Mutating a minibinder against a bacterial nucleotidyltransferase domain

The target is a bacterial polymerase beta nucleotidyltransferase domain-containing protein.

Target sequence: MILITKELPDEFKDDIIEAIKILNNAGCKEVYIFGSLVRGNYNEFSDIDIAVRGLSKKIFFEIGGKLLMNLKHKFDLVELEEGNSFSEFIEENEVFIRVA

Starting binder: SILIAAVLAVLYLEALRLRKDREAMEAISKRPYKNEIKQISDDEVIATLKGVRYRIRRIGEDRYELVSLDGDVPIRRTYEIPSADDQ

Predicted complex (target, then binder):
Amino acid sequence: MILITKELPDEFKDDIIEAIKILNNAGCKEVYIFGSLVRGNYNEFSDIDIAVRGLSKKIFFEIGGKLLMNLKHKFDLVELEEGNSFSEFIEENEVFIRVA
Amino acid sequence: SILIAAVLAVLYLEALRLRKDREAMEAISKRPYKNEIKQISDDEVIATLKGVRYRIRRIGEDRYELVSLDGDVPIRRTYEIPSADDQ
């Protein structure tokens, strides 16, 4: 399921759609965008910050590589995991838009 | 395939490493290069990432060698990518 909203910048939408396809095929349960694209302080060279739930640790780097080969913009990929201090910090300090 | 999955992981790890080493010097640019992975043999891939070609070869059970084929600074690295069966 792909949920693209007007709130996300048009110039990044093609990459976001491609990322969602890859992540859905990899078995992710939830896909979110956060960071500068959501806060609105982006430019054409900004990273696409992607957060996911339900991506297997076994294939995380493989999926990172697939995104790397297929996206035009730079990106970060973060697994949101209960009990992980980095994940909890991001969830406490960022606004997320669910895109899948 | 297991080879392609490992190659993708190797490329991602190399990209993360390069980001750390030269993030402050990273130029803002758009590059119209097509990224691709071409399997040469059961154990060897040629990958193009952002205009640079890499040869990635399986050299052991979980061990892969990456060599840059383009650029002024040769890169040769070894990566350990555990298979899904090992995790």

Nothing was measured in a lab: every structure and outcome here was computed.

The first variant changed the binder's alanine 5 and asparagine 35 to serine, and its predicted binding matched that of the parent, the best design so far. On the helix, Ser5 added a hydrogen bond to the target's Glu62. On the first strand, Ser35 still touched the target's Met69 but lost the hydrogen bond to its backbone. The two effects may have cancelled, and the starting design remained the parent.

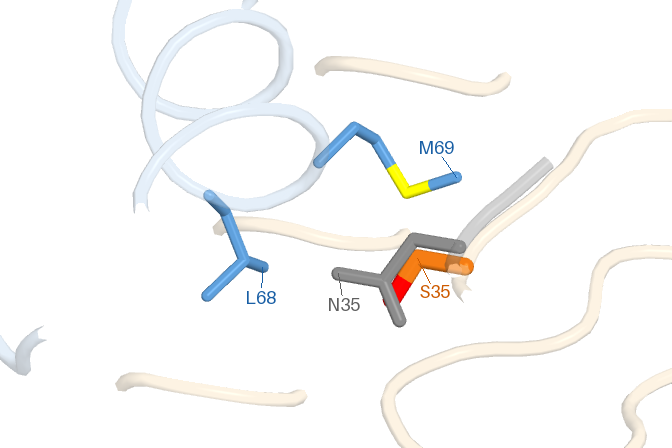
Asparagine 35 to serine near the target's Leu68 and Met69, with the old side chain gray, the new one orange and target residues blue. Dashes in these pictures mark polar contacts in a single prediction; the text goes by what most predictions agree on, which may be fewer bonds.

Changing proline 82 and alanine 84 to glutamate appeared to leave modelled binding no better or worse. Both sat in the binder's tail, where Glu82 made no lasting contact and Glu84 only grazed the target's Lys58 and Ile59. Neither was kept.

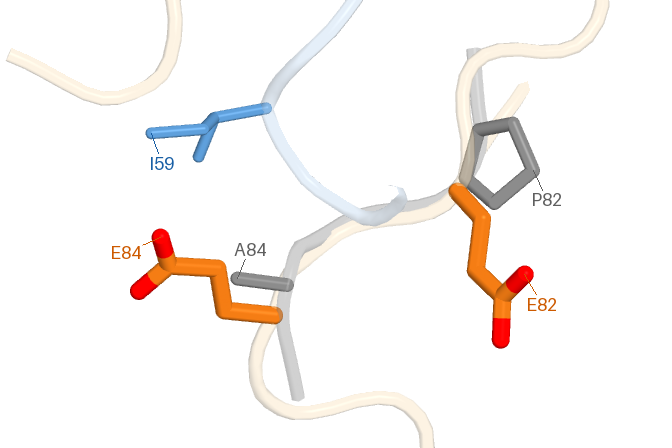
Proline 82 and alanine 84 to glutamate, with the target's Ile59.

Alanine 9 to serine, aspartate 62 to asparagine and arginine 63 to glutamate produced predicted binding equivalent to the parent's. Ser9 still lay against the target's Phe61 and added a hydrogen bond to the backbone of its Glu62, while the other two made no regular contact. The extra bond brought no evident benefit, and the parent stayed.

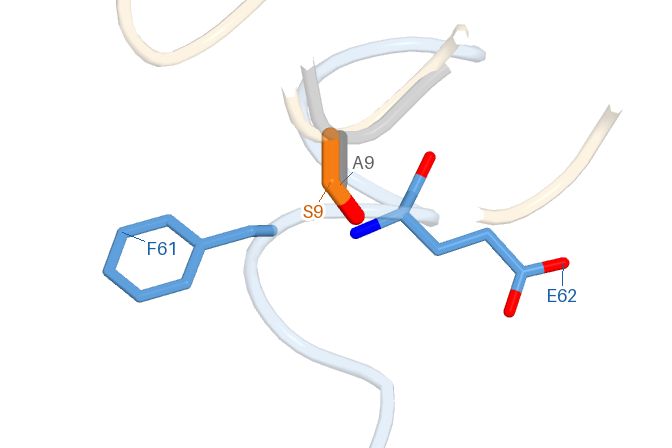
Alanine 9 to serine beside the target's Phe61 and Glu62.

Leucine 8 to methionine, leucine 11 to phenylalanine, arginine 19 to lysine and asparagine 35 to glycine sharply reduced predicted binding. The variant could not be placed reliably on the target. In the parent, Leu8 had rested on the target's Glu62, Gly65 and Lys66, and Leu11 had brushed its Leu68 and Met69. Reshaping both may have spoiled the helix's fit, though no single mutation could be blamed.

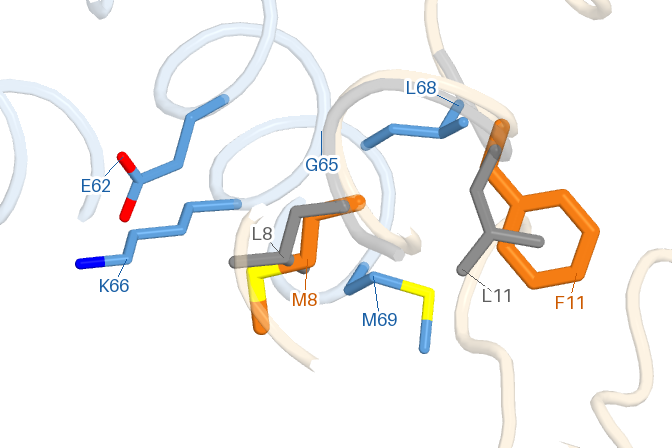
Leucine 8 to methionine and leucine 11 to phenylalanine, with the target's Glu62, Gly65, Lys66, Leu68 and Met69.

With alanine 5 changed to phenylalanine, leucine 8 to isoleucine, glutamate 36 to glutamine and isoleucine 37 to valine, the binder's affinity was predicted to fall steeply. Again the placement was uncertain. Phenylalanine may have been too bulky beside the target's Glu62, isoleucine branches closer to the backbone than leucine, and valine offered less surface for the target's Met69.

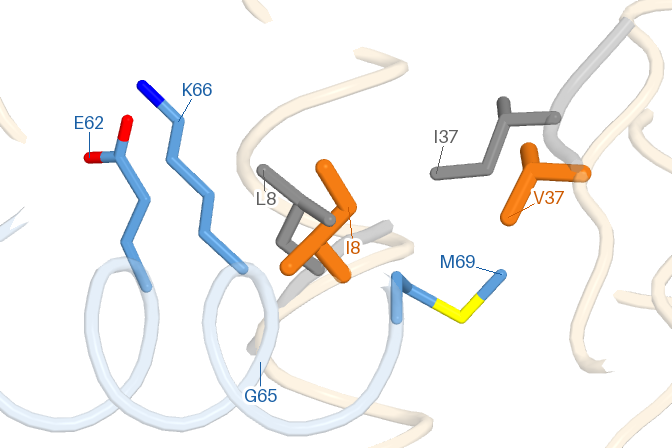
Leucine 8 to isoleucine and isoleucine 37 to valine, with the target's Glu62, Gly65, Lys66 and Met69.

For tyrosine 12 to lysine with arginine 19 to threonine, the computed result was a loss of binding, with no dependable arrangement of the complex. Tyr12 had covered the target's Gly64 and Gly65 and touched its Phe61 and Phe75. Glycines leave room for a flat ring, which lysine would replace poorly. Threonine also could not reproduce Arg19's salt bridges to the target's Asp47 and Asp76.

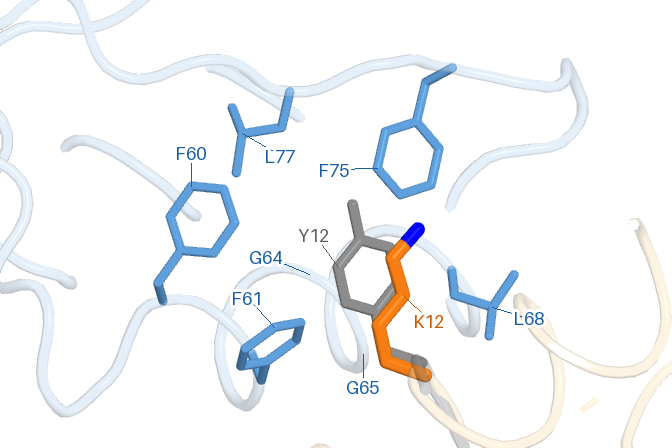
Tyrosine 12 to lysine among target residues including Phe61, Gly64, Gly65 and Phe75.

Alanine 9 to threonine, glutamate 14 to leucine, tyrosine 54 to phenylalanine and threonine 78 to isoleucine appeared to improve modelled binding. Only Thr9 steadily touched the target, lying against Phe61 and hydrogen bonding to the Glu62 backbone. The binder's Leu11 also settled onto the target's Met69. Serine had made the same bond without a gain, so threonine's methyl group or the other, more hydrophobic replacements may have mattered. This variant became the parent.

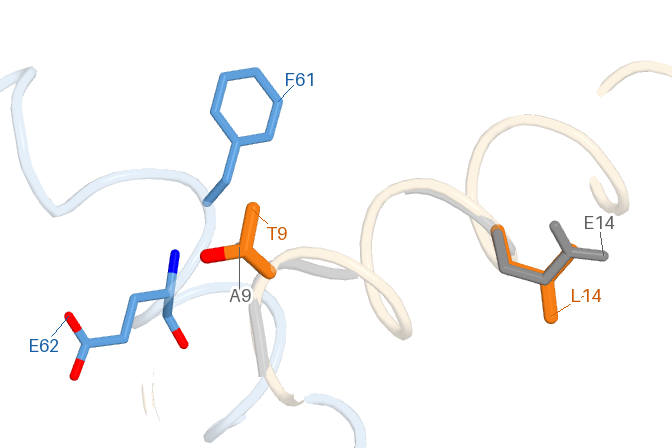
Alanine 9 to threonine and glutamate 14 to leucine, with the target's Phe61 and Glu62.

Isoleucine 46 to valine, arginine 63 to glutamate and alanine 84 to glutamate produced tighter predicted binding than the new parent. None made lasting contact with the target, and both glutamates had appeared in neutral variants. Elsewhere, the binder's Tyr33 gained contact with the target's Lys72 and a hydrogen bond to its Leu71 backbone, suggesting an indirect effect. All three mutations were carried forward.

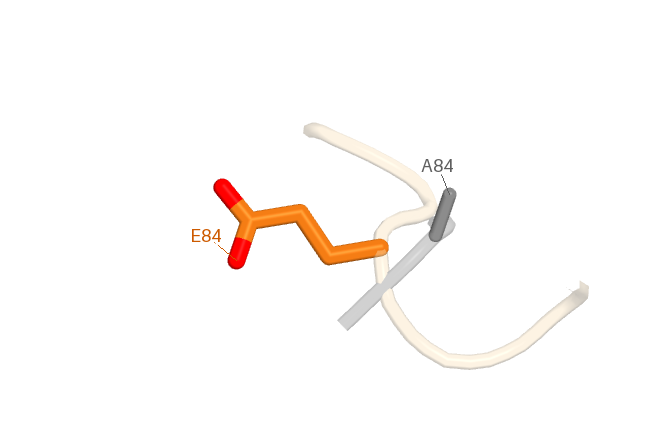
Alanine 84 to glutamate, with no target residue close enough to draw.

Threonine 9 to valine, alanine 15 to phenylalanine, leucine 16 to arginine and asparagine 35 to glycine greatly reduced predicted binding. Val9 and Phe15 still met the target's Phe61 and Leu68, respectively, and Gly35 formed a backbone hydrogen bond with its Met69. However, the binder's Tyr33 lost its new contacts, and Arg16 put a charge near the target's hydrophobic Phe61. Either could have contributed.

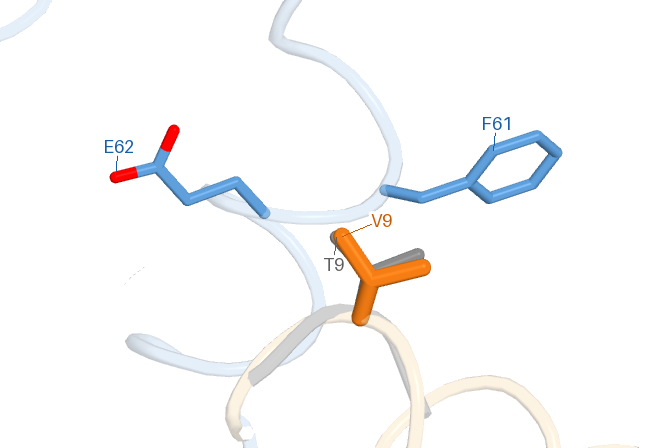
Threonine 9 to valine beside the target's Phe61 and Glu62.

When the binder carried leucine 8 to glycine, asparagine 35 to leucine and threonine 48 to isoleucine, its expected affinity dropped sharply, and no convincing complex emerged. Glycine removed the side chain that had lain across the target's Gly65, and it also tends to destabilize helices. The other two mutations altered residues beside the target's Met69 and may have shared the blame.

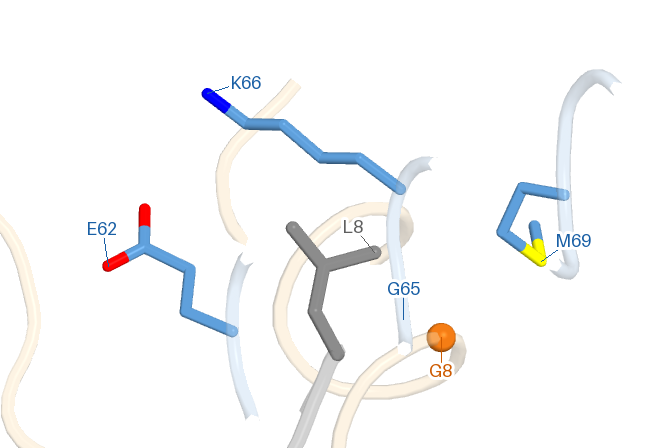
Leucine 8 to glycine, with the target's Glu62, Gly65, Lys66 and Met69.

The next variant combined threonine 9 to aspartate with methionine in place of leucines 11 and 16, and the result was a large predicted loss. Met11 retained contact with the target's Met69, and Met16 pressed against its Phe61. Asp9, though, placed a negative charge against that same ring and near the target's Glu62, a plausibly poor match. The binder's Ala5 also lost contact with that glutamate.

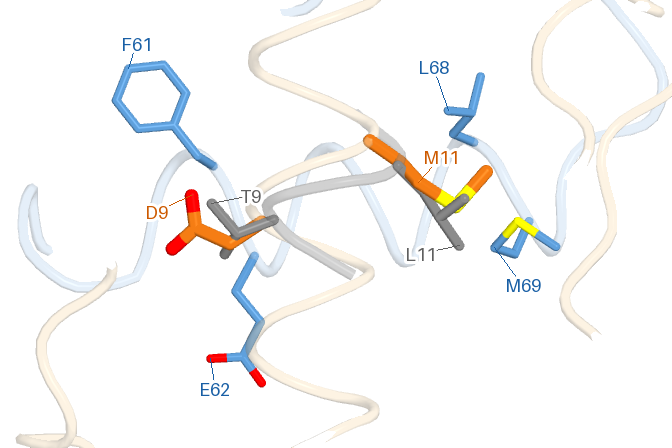
Threonine 9 to aspartate and leucine 11 to methionine, with the target's Phe61, Glu62, Leu68 and Met69.

Leucine 11 to asparagine, leucine 16 to valine, and aspartate in place of both asparagine 35 and glutamate 36 appeared to leave modelled binding much worse. The binder's position became uncertain. Positions 11 and 35 had both touched the target's Met69, and a polar group and a new charge probably suited that greasy side chain badly.

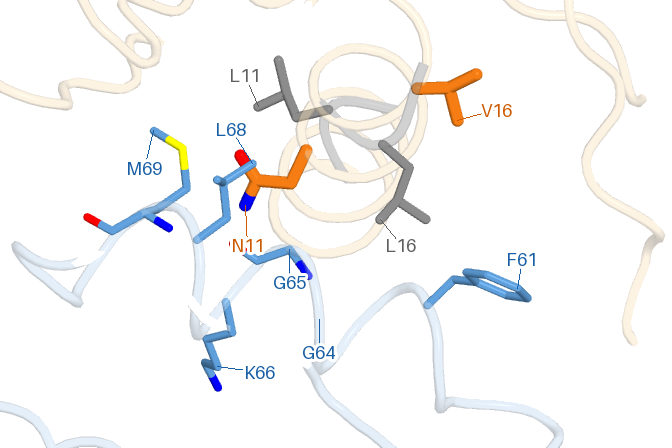
Leucine 16 to valine and leucine 11 to asparagine, overlaid on the parent's pose, with target residues including Phe61, Leu68 and Met69.

Threonine 9 to tyrosine, leucine 11 to tryptophan and isoleucine 37 to phenylalanine produced far looser predicted binding than the parent, without a trustworthy complex. All three put large rings where smaller side chains had already reached the target's Phe61 or Met69, so crowding was a likely cause.

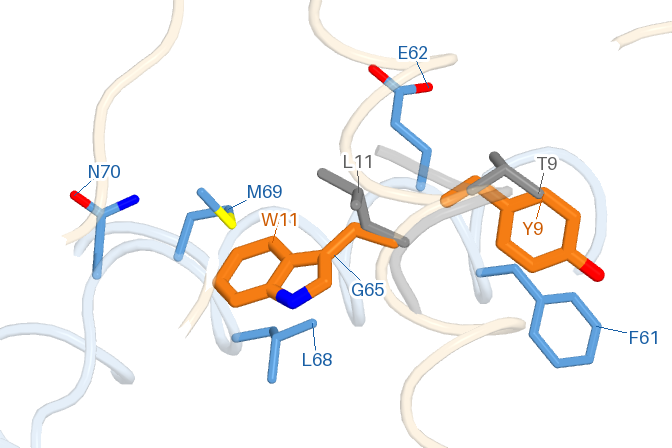
Threonine 9 to tyrosine and leucine 11 to tryptophan, overlaid on the parent's pose, with target residues including Phe61 and Met69.

Leucine 3 to phenylalanine with arginine 19 to lysine boosted predicted binding. Phe3 made no regular target contact. Lys19 kept the salt bridge to the target's Asp76 but lost arginine's links to its Asp47 and Phe75 backbone. Elsewhere, the binder's Asn35 replaced Ala15 against the target's Leu68, and its Tyr33 gave up a hydrogen bond while gaining contact with the target's Lys74. These exchanges did not clearly explain the gain. This variant became the parent.

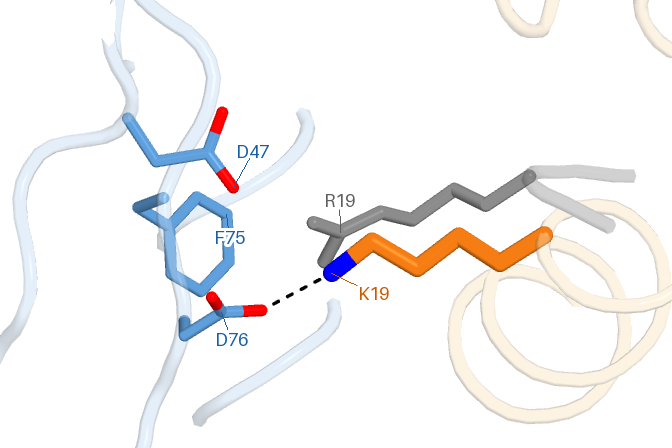
Arginine 19 to lysine, with the target's Asp47, Phe75 and Asp76.

With lysine 20 changed to arginine and isoleucine 40 to leucine, affinity was predicted to hold steady. These were conservative swaps on the helix and first strand, neither in lasting contact with the target, and they were not kept.

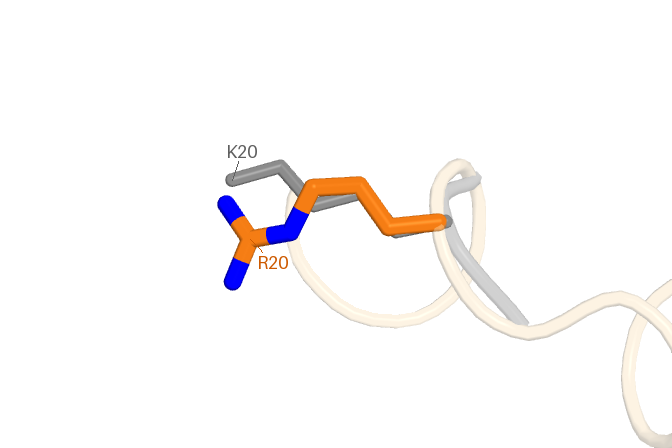
Lysine 20 to arginine, with no target residue close enough to draw.

For valine 10 to isoleucine with lysine 19 back to arginine, computed binding was on a par with the parent, which was retained. Position 10 made no steady contact, and arginine bridged to the target's Asp76 just as lysine had. Either positive residue seemed to serve, hinting that the earlier gain owed something to Phe3.

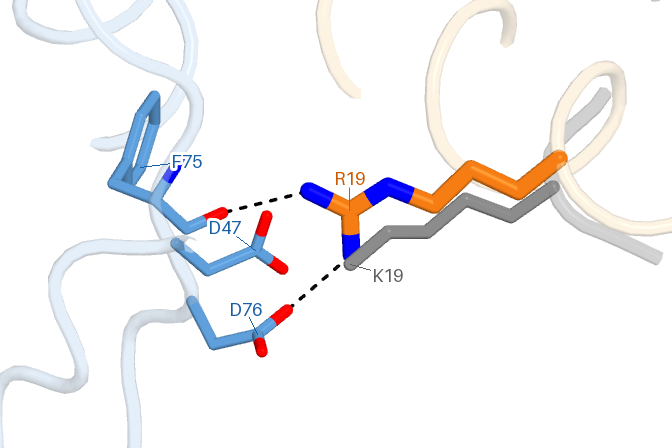
Lysine 19 to arginine, with the target's Asp47, Phe75 and Asp76.

Isoleucine 2 to glutamate, leucine 16 to lysine, glutamine 39 to lysine and proline 82 to leucine appeared to weaken modelled binding greatly. Of these, only Leu16 had consistently touched the target, at Phe61, and lysine lost that hydrophobic contact. This was a plausible cause, though the binder's Tyr33 also came away from the target's Lys74.

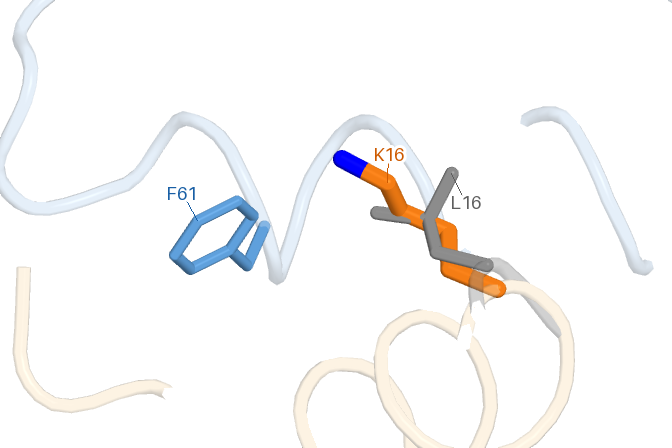
Leucine 16 to lysine near the target's Phe61.

The best design was therefore the variant that introduced Phe3 and Lys19, which also inherited Thr9, Leu14, Val46, Phe54, Glu63, Ile78 and Glu84. It was predicted to bind far better than the start, with a confidently modelled interface.

Final binder: SIFIAAVLTVLYLLALRLKKDREAMEAISKRPYKNEIKQISDDEVVATLKGVRFRIRRIGEDEYELVSLDGDVPIRRIYEIPSEDDQ

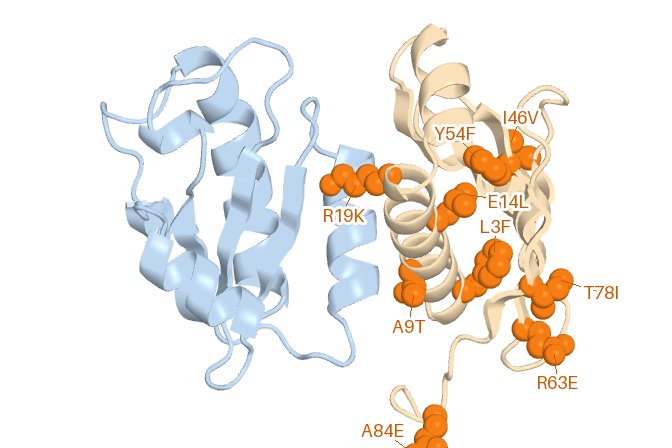
The final complex, with the target pale blue, the binder pale orange and side chains that differ from the start as orange spheres.

The predictions favored a binder helix fitted closely to the target's helix, with Leu8 and the ring of Tyr12 over the target's glycine patch, and small residues at positions 5 and 9. Around the target's Phe61 they favored Thr9, Leu13 and Leu16. Its Leu68 and Met69 were covered by the binder's Leu11, Ile37 and Leu49, along with Asn35, where serine also seemed tolerable. At the edge, the binder's Tyr33 met the target's Lys74, and lysine or arginine at position 19 paired with the target's Asp76.

The predictions disfavored new charges beside the target's Phe61 or Met69, bulky rings at binder positions 5, 9, 11, 15 and 37, and replacing leucines 8, 11 or 16. Because mutations always came in groups, these are patterns rather than isolated effects. Every predicted gain included mutations away from the interface, so the modelling favored keeping the central contacts while varying the residues around them.